Mutating a minibinder against a PepSY-like protein

The target is a PepSY-like domain-containing protein from Lewinellaceae.

Target sequence: MHKLLILSLSLFAFLACTPRQAVAQDSVPAAVEQRFASLHPTAKKVAWETEANGYEAEYKLNGKEYSDTYSTSGELLETEQEIKKSQLPATVLATLKRDFAGYEIEEAARITYSDGRTVYETELEGEDEMAFDALFLEDGTFVERVALDEKDED

Starting minibinder: NEAARRGIEAIPEAMRAAVEQPSQYPDVFRMQRNLYQSNKAQGLEEEMPEVRKLARQALRAFVRARWEEEDRQGQQ

The predicted pose of the binder on its target:
Amino acid sequence: MHKLLILSLSLFAFLACTPRQAVAQDSVPAAVEQRFASLHPTAKKVAWETEANGYEAEYKLNGKEYSDTYSTSGELLETEQEIKKSQLPATVLATLKRDFAGYEIEEAARITYSDGRTVYETELEGEDEMAFDALFLEDGTFVERVALDEKDED
Amino acid sequence: NEAARRGIEAIPEAMRAAVEQPSQYPDVFRMQRNLYQSNKAQGLEEEMPEVRKLARQALRAFVRARWEEEDRQGQQ
């Protein structure tokens, strides 16, 4: 939740008299917003952003934070659900212990693609408080383009 | 340190391109680490939320592209 998104406005609490999407955000097509509303009619604190290849909706459901990514044609590409680190698969935790021992897991998320396959994302923080986002397949494979090639070689 | 400054400024563009063309960009995680190290070397140890957000998007797009390729090849 960042101050820089004071301009994202749509969930801006203080804009009490909110027109709908506050700026349907001239950058978000109505079809995308409609698709989102159909999928998540009770979502709260919805905020939209334009991305490099589509649109992202951040929202809350049942006290948990989610994010949907839609393509420019309005198709749902993936959904991110915030999870607790205890919900990470044992395979991912094993990789973290083995290869990232100097890091703390600060946040975790489950990414579900439109075909149902999932990956896991973590925010890792090192001793000097440097934080990274890292992605893992369900089998614990660390996703880095080099790491995917690293199963070949460095 | 002009080269380092340009490196810092180029990383968000590279990450944005990695989201758009995931098969063409190699190492988003390393790009994050390089940016942190460069900022630290310049006394700018700030968090870079936008850069990290792009990195997450690029990693997710990379996996999607990889799986689409595997599915197209029928590698069940």

All structures and outcomes here are a model's predictions, and none has been tested by experiment.

What does Pro12Lys do in the binder's first helix? The variant comes out ahead in the prediction and becomes the reference. Neither side chain touches the target consistently, though binder Gln37, Lys40 and Arg52 gain contacts elsewhere. Lysine generally suits a helix better than proline, so the benefit may be indirect.

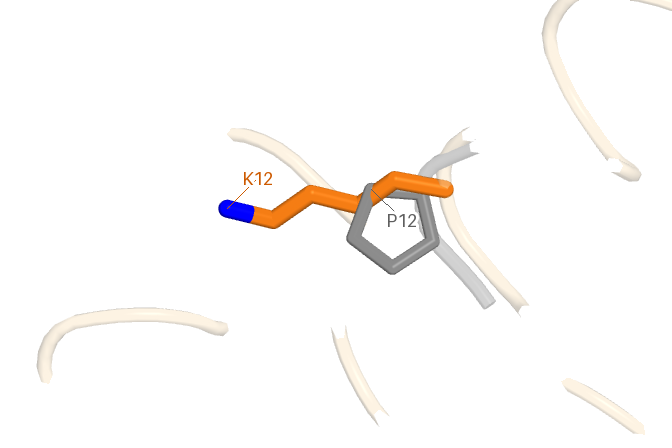
Pro12Lys has no target residue near enough to draw; in these close-ups, old side chains are gray, new ones orange and target residues blue. Dashes in these pictures mark polar contacts in a single prediction; the discussion ignores those that don't recur across predictions.

How do Glu20Gly, Pro49Met and Arg64Glu fare together? By the model, this variant is less likely to bind. Gly20 gives up contact with target Asn53, Met49 only grazes the target, and the binder moves. Glu64 hydrogen-bonds to target Tyr113 but loses arginine's salt bridge to target Glu78. The charge reversal is a plausible culprit, though it is not isolated.

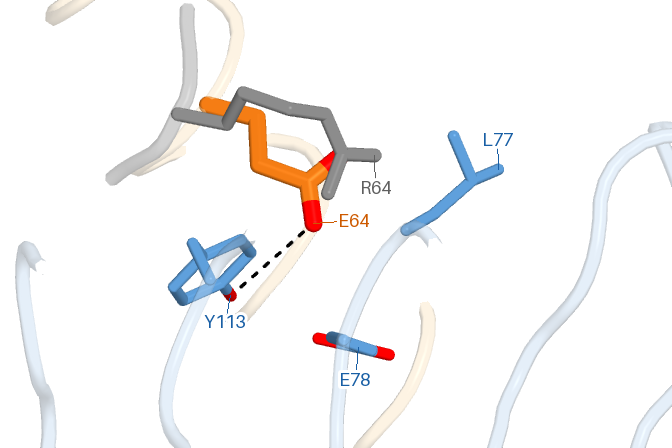
Arg64Glu with target Leu77, Glu78 and Tyr113.

What about Gln32Ala, Pro49Ala and Trp67Phe? They fall far behind in the prediction. Ala32 cannot make glutamine's hydrogen bond to the backbone of target Asp133, while position 49 stays out of contact. Phe67 retains tryptophan's target partners, Tyr113, Arg117 and Val119, and adds Leu137. The binder repositions, and no single mutation can be blamed.

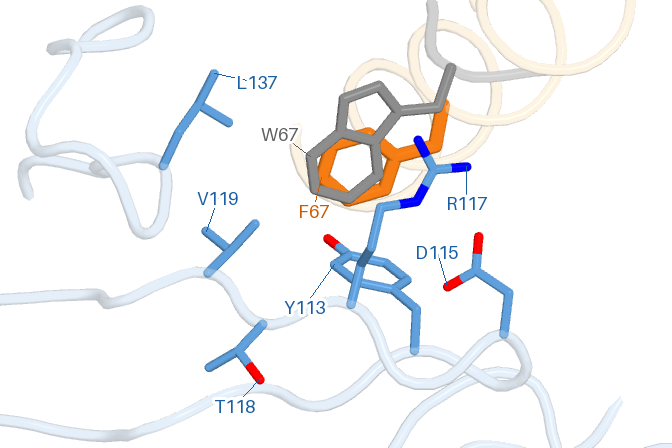
Trp67Phe with target Tyr113, Arg117, Val119 and Leu137.

What happens with Asp71Tyr, late in the third helix? Binding becomes much less likely, by the model. Aspartate sits near the like-charged target Asp115 but forms a salt bridge with target Arg117. Tyrosine finds no lasting partner and the binder settles differently, suggesting that the bridge outweighs the repulsion.

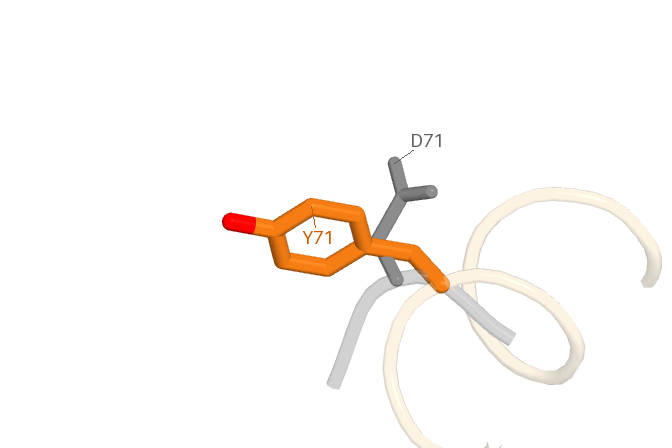
Asp71Tyr, with the old binder overlaid on the new pose and no target residue within drawing range.

Does Arg30Ile in the second helix matter? The prediction puts it behind the reference. Neither residue holds a contact with the target, so there is no direct explanation. The binder does move, separating its Gln37 from target Met130 and its Arg64 from target Leu77.

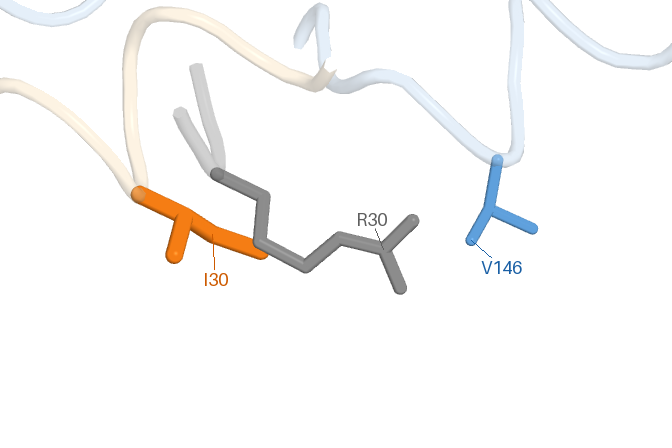
Arg30Ile with target Val146.

How does the binder respond to Gln32Tyr, Arg52Ile and Arg64Phe? It comes out far behind, and the model cannot place it reliably. In the reference, binder Arg52 pairs with target Glu123 and Asp133, and binder Arg64 with target Glu78. Hydrophobic replacements cannot form those salt bridges, which may explain the result, although Tyr32 could also contribute.

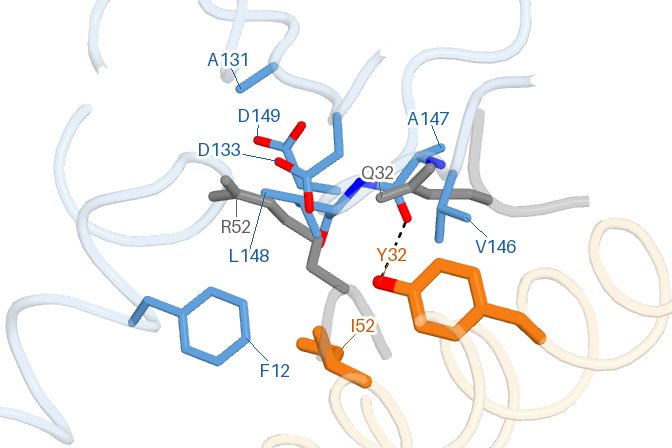
Arg52Ile and Gln32Tyr with target residues including Ala131, Asp133 and Leu148.

What is the effect of Arg16Gln? The model finds it less likely to bind. Arginine only brushes target Ala52 and Asn53, and glutamine makes no persistent contact. Binder Val19 also leaves target Asn53, and binder Tyr36 leaves target Glu129, so the cost may lie in those secondary changes.

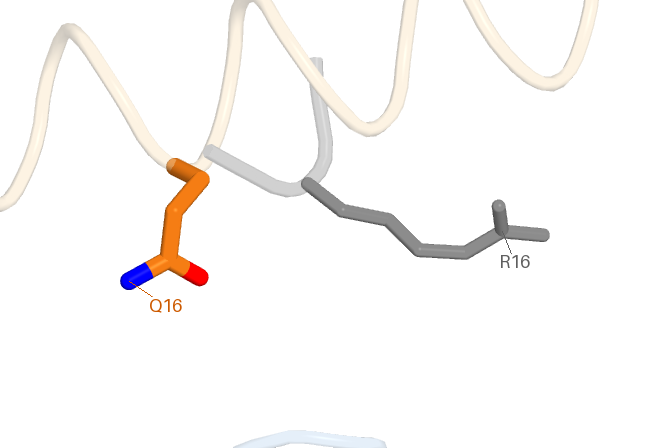
Arg16Gln, with the old binder overlaid on the new pose and no target residue near enough to show.

Where does Trp67Arg leave the design? Far behind in the prediction, with no dependable binding arrangement. Tryptophan lies against target Tyr113, Arg117 and Val119. Arginine removes that broad ring and would bring a positive charge near Arg117. As a lone mutation, this is good evidence that the binder's tryptophan matters.

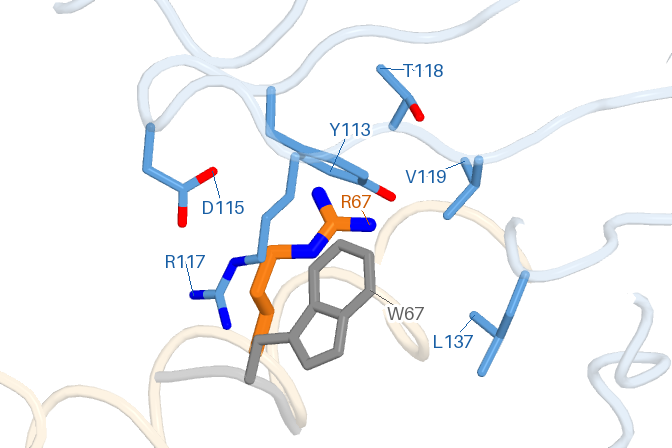
Trp67Arg, overlaid on the reference pose, with target Tyr113, Arg117, Val119 and Leu137.

And Asp71Leu? This variant is less likely to bind, by the model. Leucine keeps only a glancing contact with target Arg117, and the binder shifts. Both uncharged replacements lose the salt bridge and do worse than aspartate, which points to a need for negative charge here.

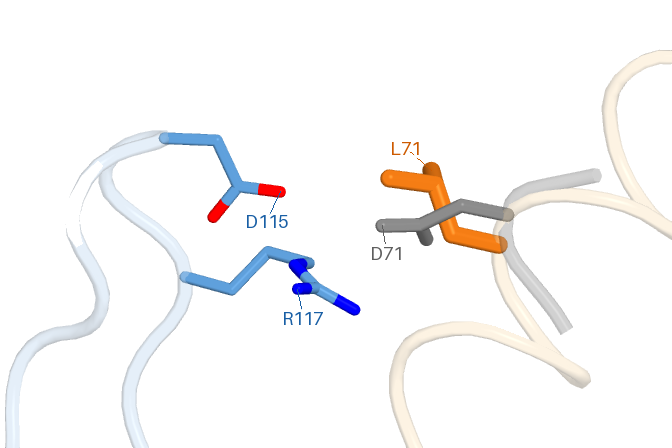
Asp71Leu, with the old binder overlaid on the new pose, beside target Asp115 and Arg117.

What does Arg56Tyr do in the middle of the third helix? It drops the design far behind in the prediction. Arginine forms salt bridges with target Glu121 and Asp133. Tyrosine still touches Asp133 and hydrogen-bonds to target Glu80, but the binder moves. A neutral hydroxyl appears to be a poor substitute for positive charge on this acidic surface.

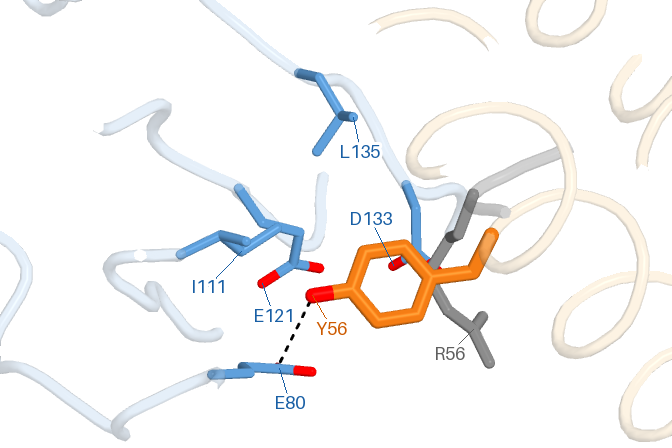
Arg56Tyr with target Glu80, Glu121 and Asp133.

How do Phe29Leu, Gln57Asp and Arg66Gln compare with the reference? They come out behind. As the binder shifts, position 29 trades target Phe132 and Phe142 for Leu148. Asp57 replaces a hydrogen bond to target Glu51 with a likely repulsion, and position 66 has no regular partner either way. The added acid is a reasonable suspect, but the effects cannot be separated.

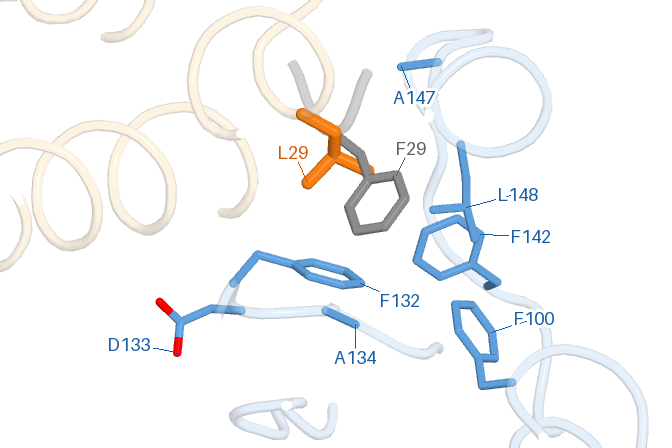
Phe29Leu with target residues including Phe132, Phe142 and Leu148.

What comes of Pro26Tyr, Arg52Phe and Lys53Arg? The variant is far less likely to bind, by the model, which finds no convincing placement. Binder Pro26 had only skimmed target Arg145, and Arg53 preserves the charge that paired with target Glu49 and Glu51. Phe52 removes the charge facing target Glu123 and Asp133, making it the likeliest cause, though again not in isolation.

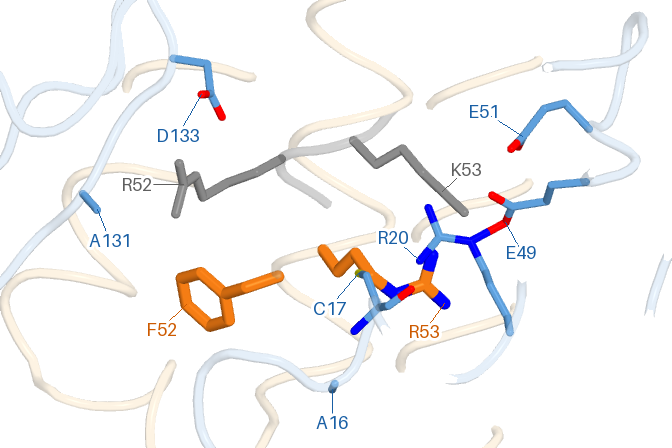
Arg52Phe and Lys53Arg, overlaid on the reference pose, with target residues including Glu49, Glu51 and Asp133.

Does Glu20Leu change anything? It comes out about level, and the reference stays. Leucine rests against target Asn53 as glutamate did, so that contact seems not to need a charge. Binder Gln32 loses its hydrogen bond to target Asp133 with no evident net cost.

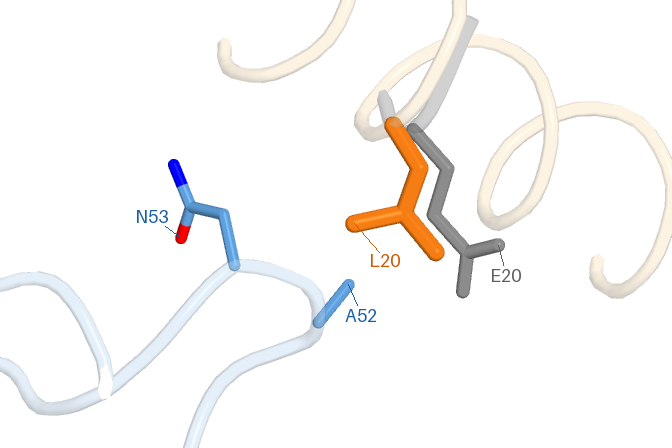
Glu20Leu with target Ala52 and Asn53.

What happens with Val19Ala, Gln32Leu and Phe62His? The model rates this variant more likely to bind, and all three mutations are carried forward. Phe62 lay against target Val143, whereas His62 hydrogen-bonds to target Glu144. Ala19 loosens its contact with target Asn53, and Leu32 leaves target Phe132 and Asp133 to brush Leu148. The binder resettles, with its Phe29 now on target Val146. Histidine's polar ring plausibly suits the nearby acid, but the credit belongs to the set.

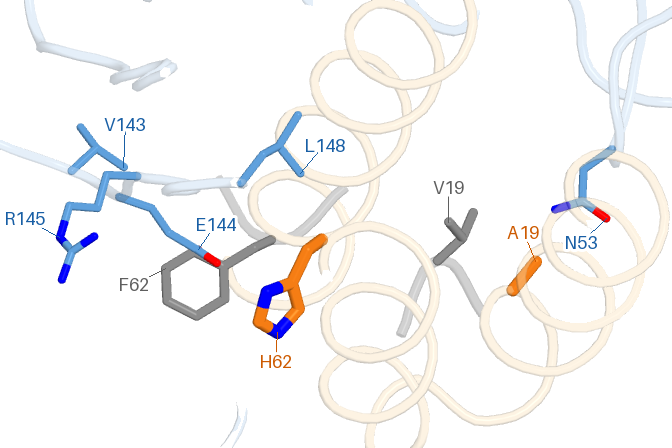
Phe62His and Val19Ala with target Asn53, Val143 and Glu144.

How do Arg16Thr, Gln24Leu and Pro49Glu fare on that background? They come out ahead and define the new reference. Arg16 had been touching target Ala52 and Asn53, and Thr16 instead hydrogen-bonds to Asn53 through its backbone. Binder positions 24 and 49 have no sustained contact before or after. Elsewhere, binder Arg56 gains a salt bridge to target Asp133 and binder Val63 meets target Tyr113. The third helix may be better seated, though which mutation is responsible is unclear.

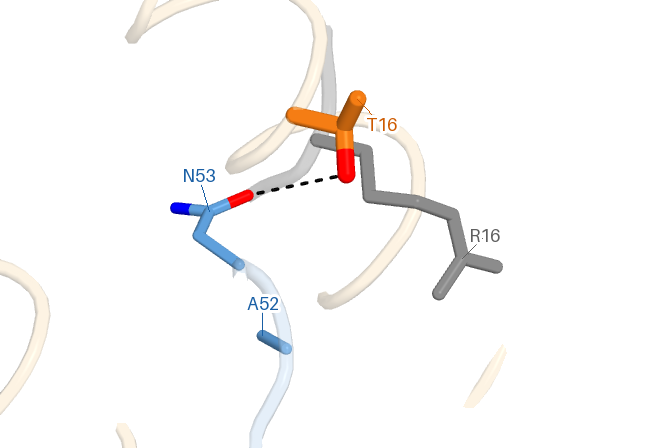
Arg16Thr with target Ala52 and Asn53.

What about Lys40Leu in the second helix? It falls behind in the prediction. Lysine forms a salt bridge with Asp149 in the target's acidic tail, and leucine holds no contact there. With no other contact changes evident, the lost charge pair is the simplest explanation.

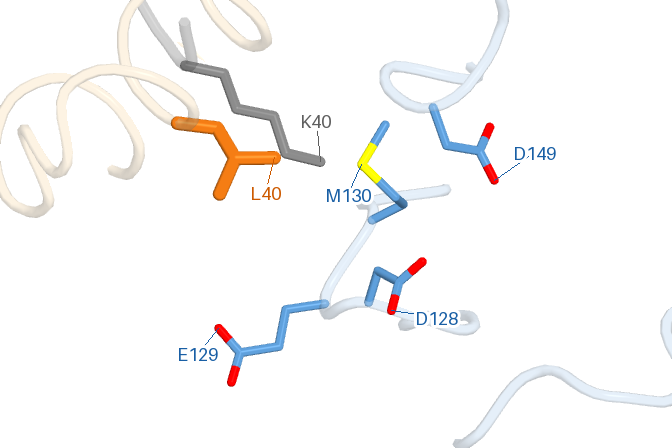
Lys40Leu with target Asp128, Glu129, Met130 and Asp149.

What do Leu32Phe, Ala55Leu and Arg60Gln do together? They make binding far less likely, by the model. Position 32 still just grazes target Leu148, while Leu55 keeps alanine's contacts and also reaches target Asp133. Gln60 hydrogen-bonds to target Glu80 and Glu121 but loses arginine's salt bridges to them and to Glu78. Binder Arg52 and Arg56 also lose packing against Asp133, so lost charge and crowding by Leu55 could both contribute.

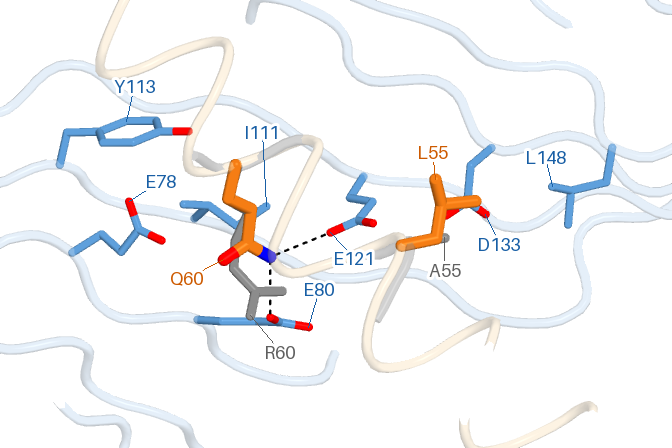
Arg60Gln and Ala55Leu, with the old binder overlaid on the new pose, near target Glu78, Glu80, Glu121 and Asp133.

How does the combination of Met15Gln, Ala19Val and Trp67Phe turn out? It lands far behind in the prediction. Gln15 still touches target Ala52, Val19 regains fuller contact with target Asn53, and Phe67 keeps tryptophan's partners. Binder Arg52, however, loses contacts with target Leu124, Ala131 and Asp133. Both variants carrying Trp67Phe do much worse, hinting that ring size matters, although each has other mutations.

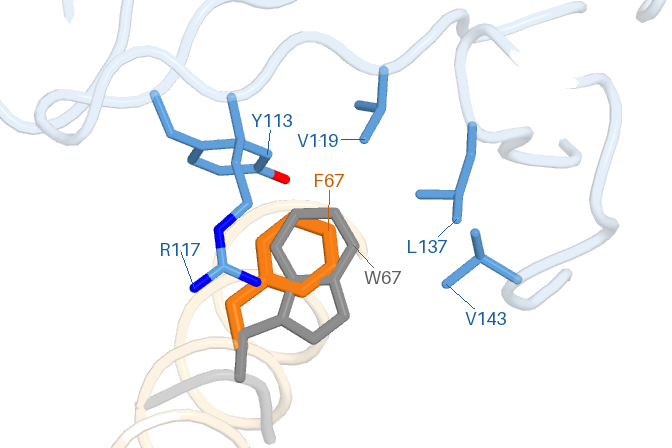
Trp67Phe with target Tyr113, Arg117, Val119 and Leu137.

The best design carries Pro12Lys, Arg16Thr, Val19Ala, Gln24Leu, Gln32Leu, Pro49Glu and Phe62His. It comes out far ahead of the starting binder, and the model is confident in its interface.

Final sequence: NEAARRGIEAIKEAMTAAAEQPSLYPDVFRMLRNLYQSNKAQGLEEEMEEVRKLARQALRAHVRARWEEEDRQGQQ

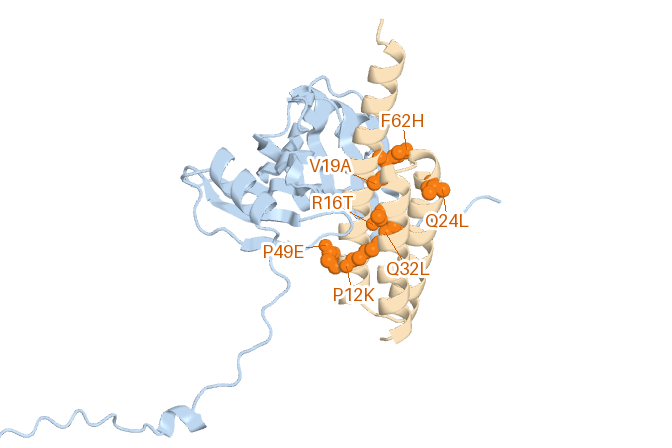
The final complex, with the target pale blue, the binder pale orange and side chains that differ from the start as orange spheres.

Against this target, the predictions favor a third helix that lays positive charges along the acidic strands. Binder Arg52 and Arg56 meet target Asp133, Arg56 also reaches Glu123, Lys53 meets Glu49 and Glu56, and Arg60 and Arg64 share Glu78. The evidence is most direct for Arg56, since the others changed only in combinations. On the second helix, Lys40 supplies a positive partner for target Asp149.

Further along the third helix, the predictions favor tryptophan at binder position 67, over target Tyr113, Arg117, Val119 and Leu137, and aspartate at 71 to pair with Arg117. Binder Leu59 and Val63 provide hydrophobic packing around target Leu135, though neither was varied. More tentatively, position 62 suits a hydrogen-bonding ring near target Glu144, and position 55 a small side chain. The changes to avoid are neutralizing or reversing the paired charges, placing an acid opposite target Glu51, and replacing the tryptophan, even with a residue that touches the same neighbors.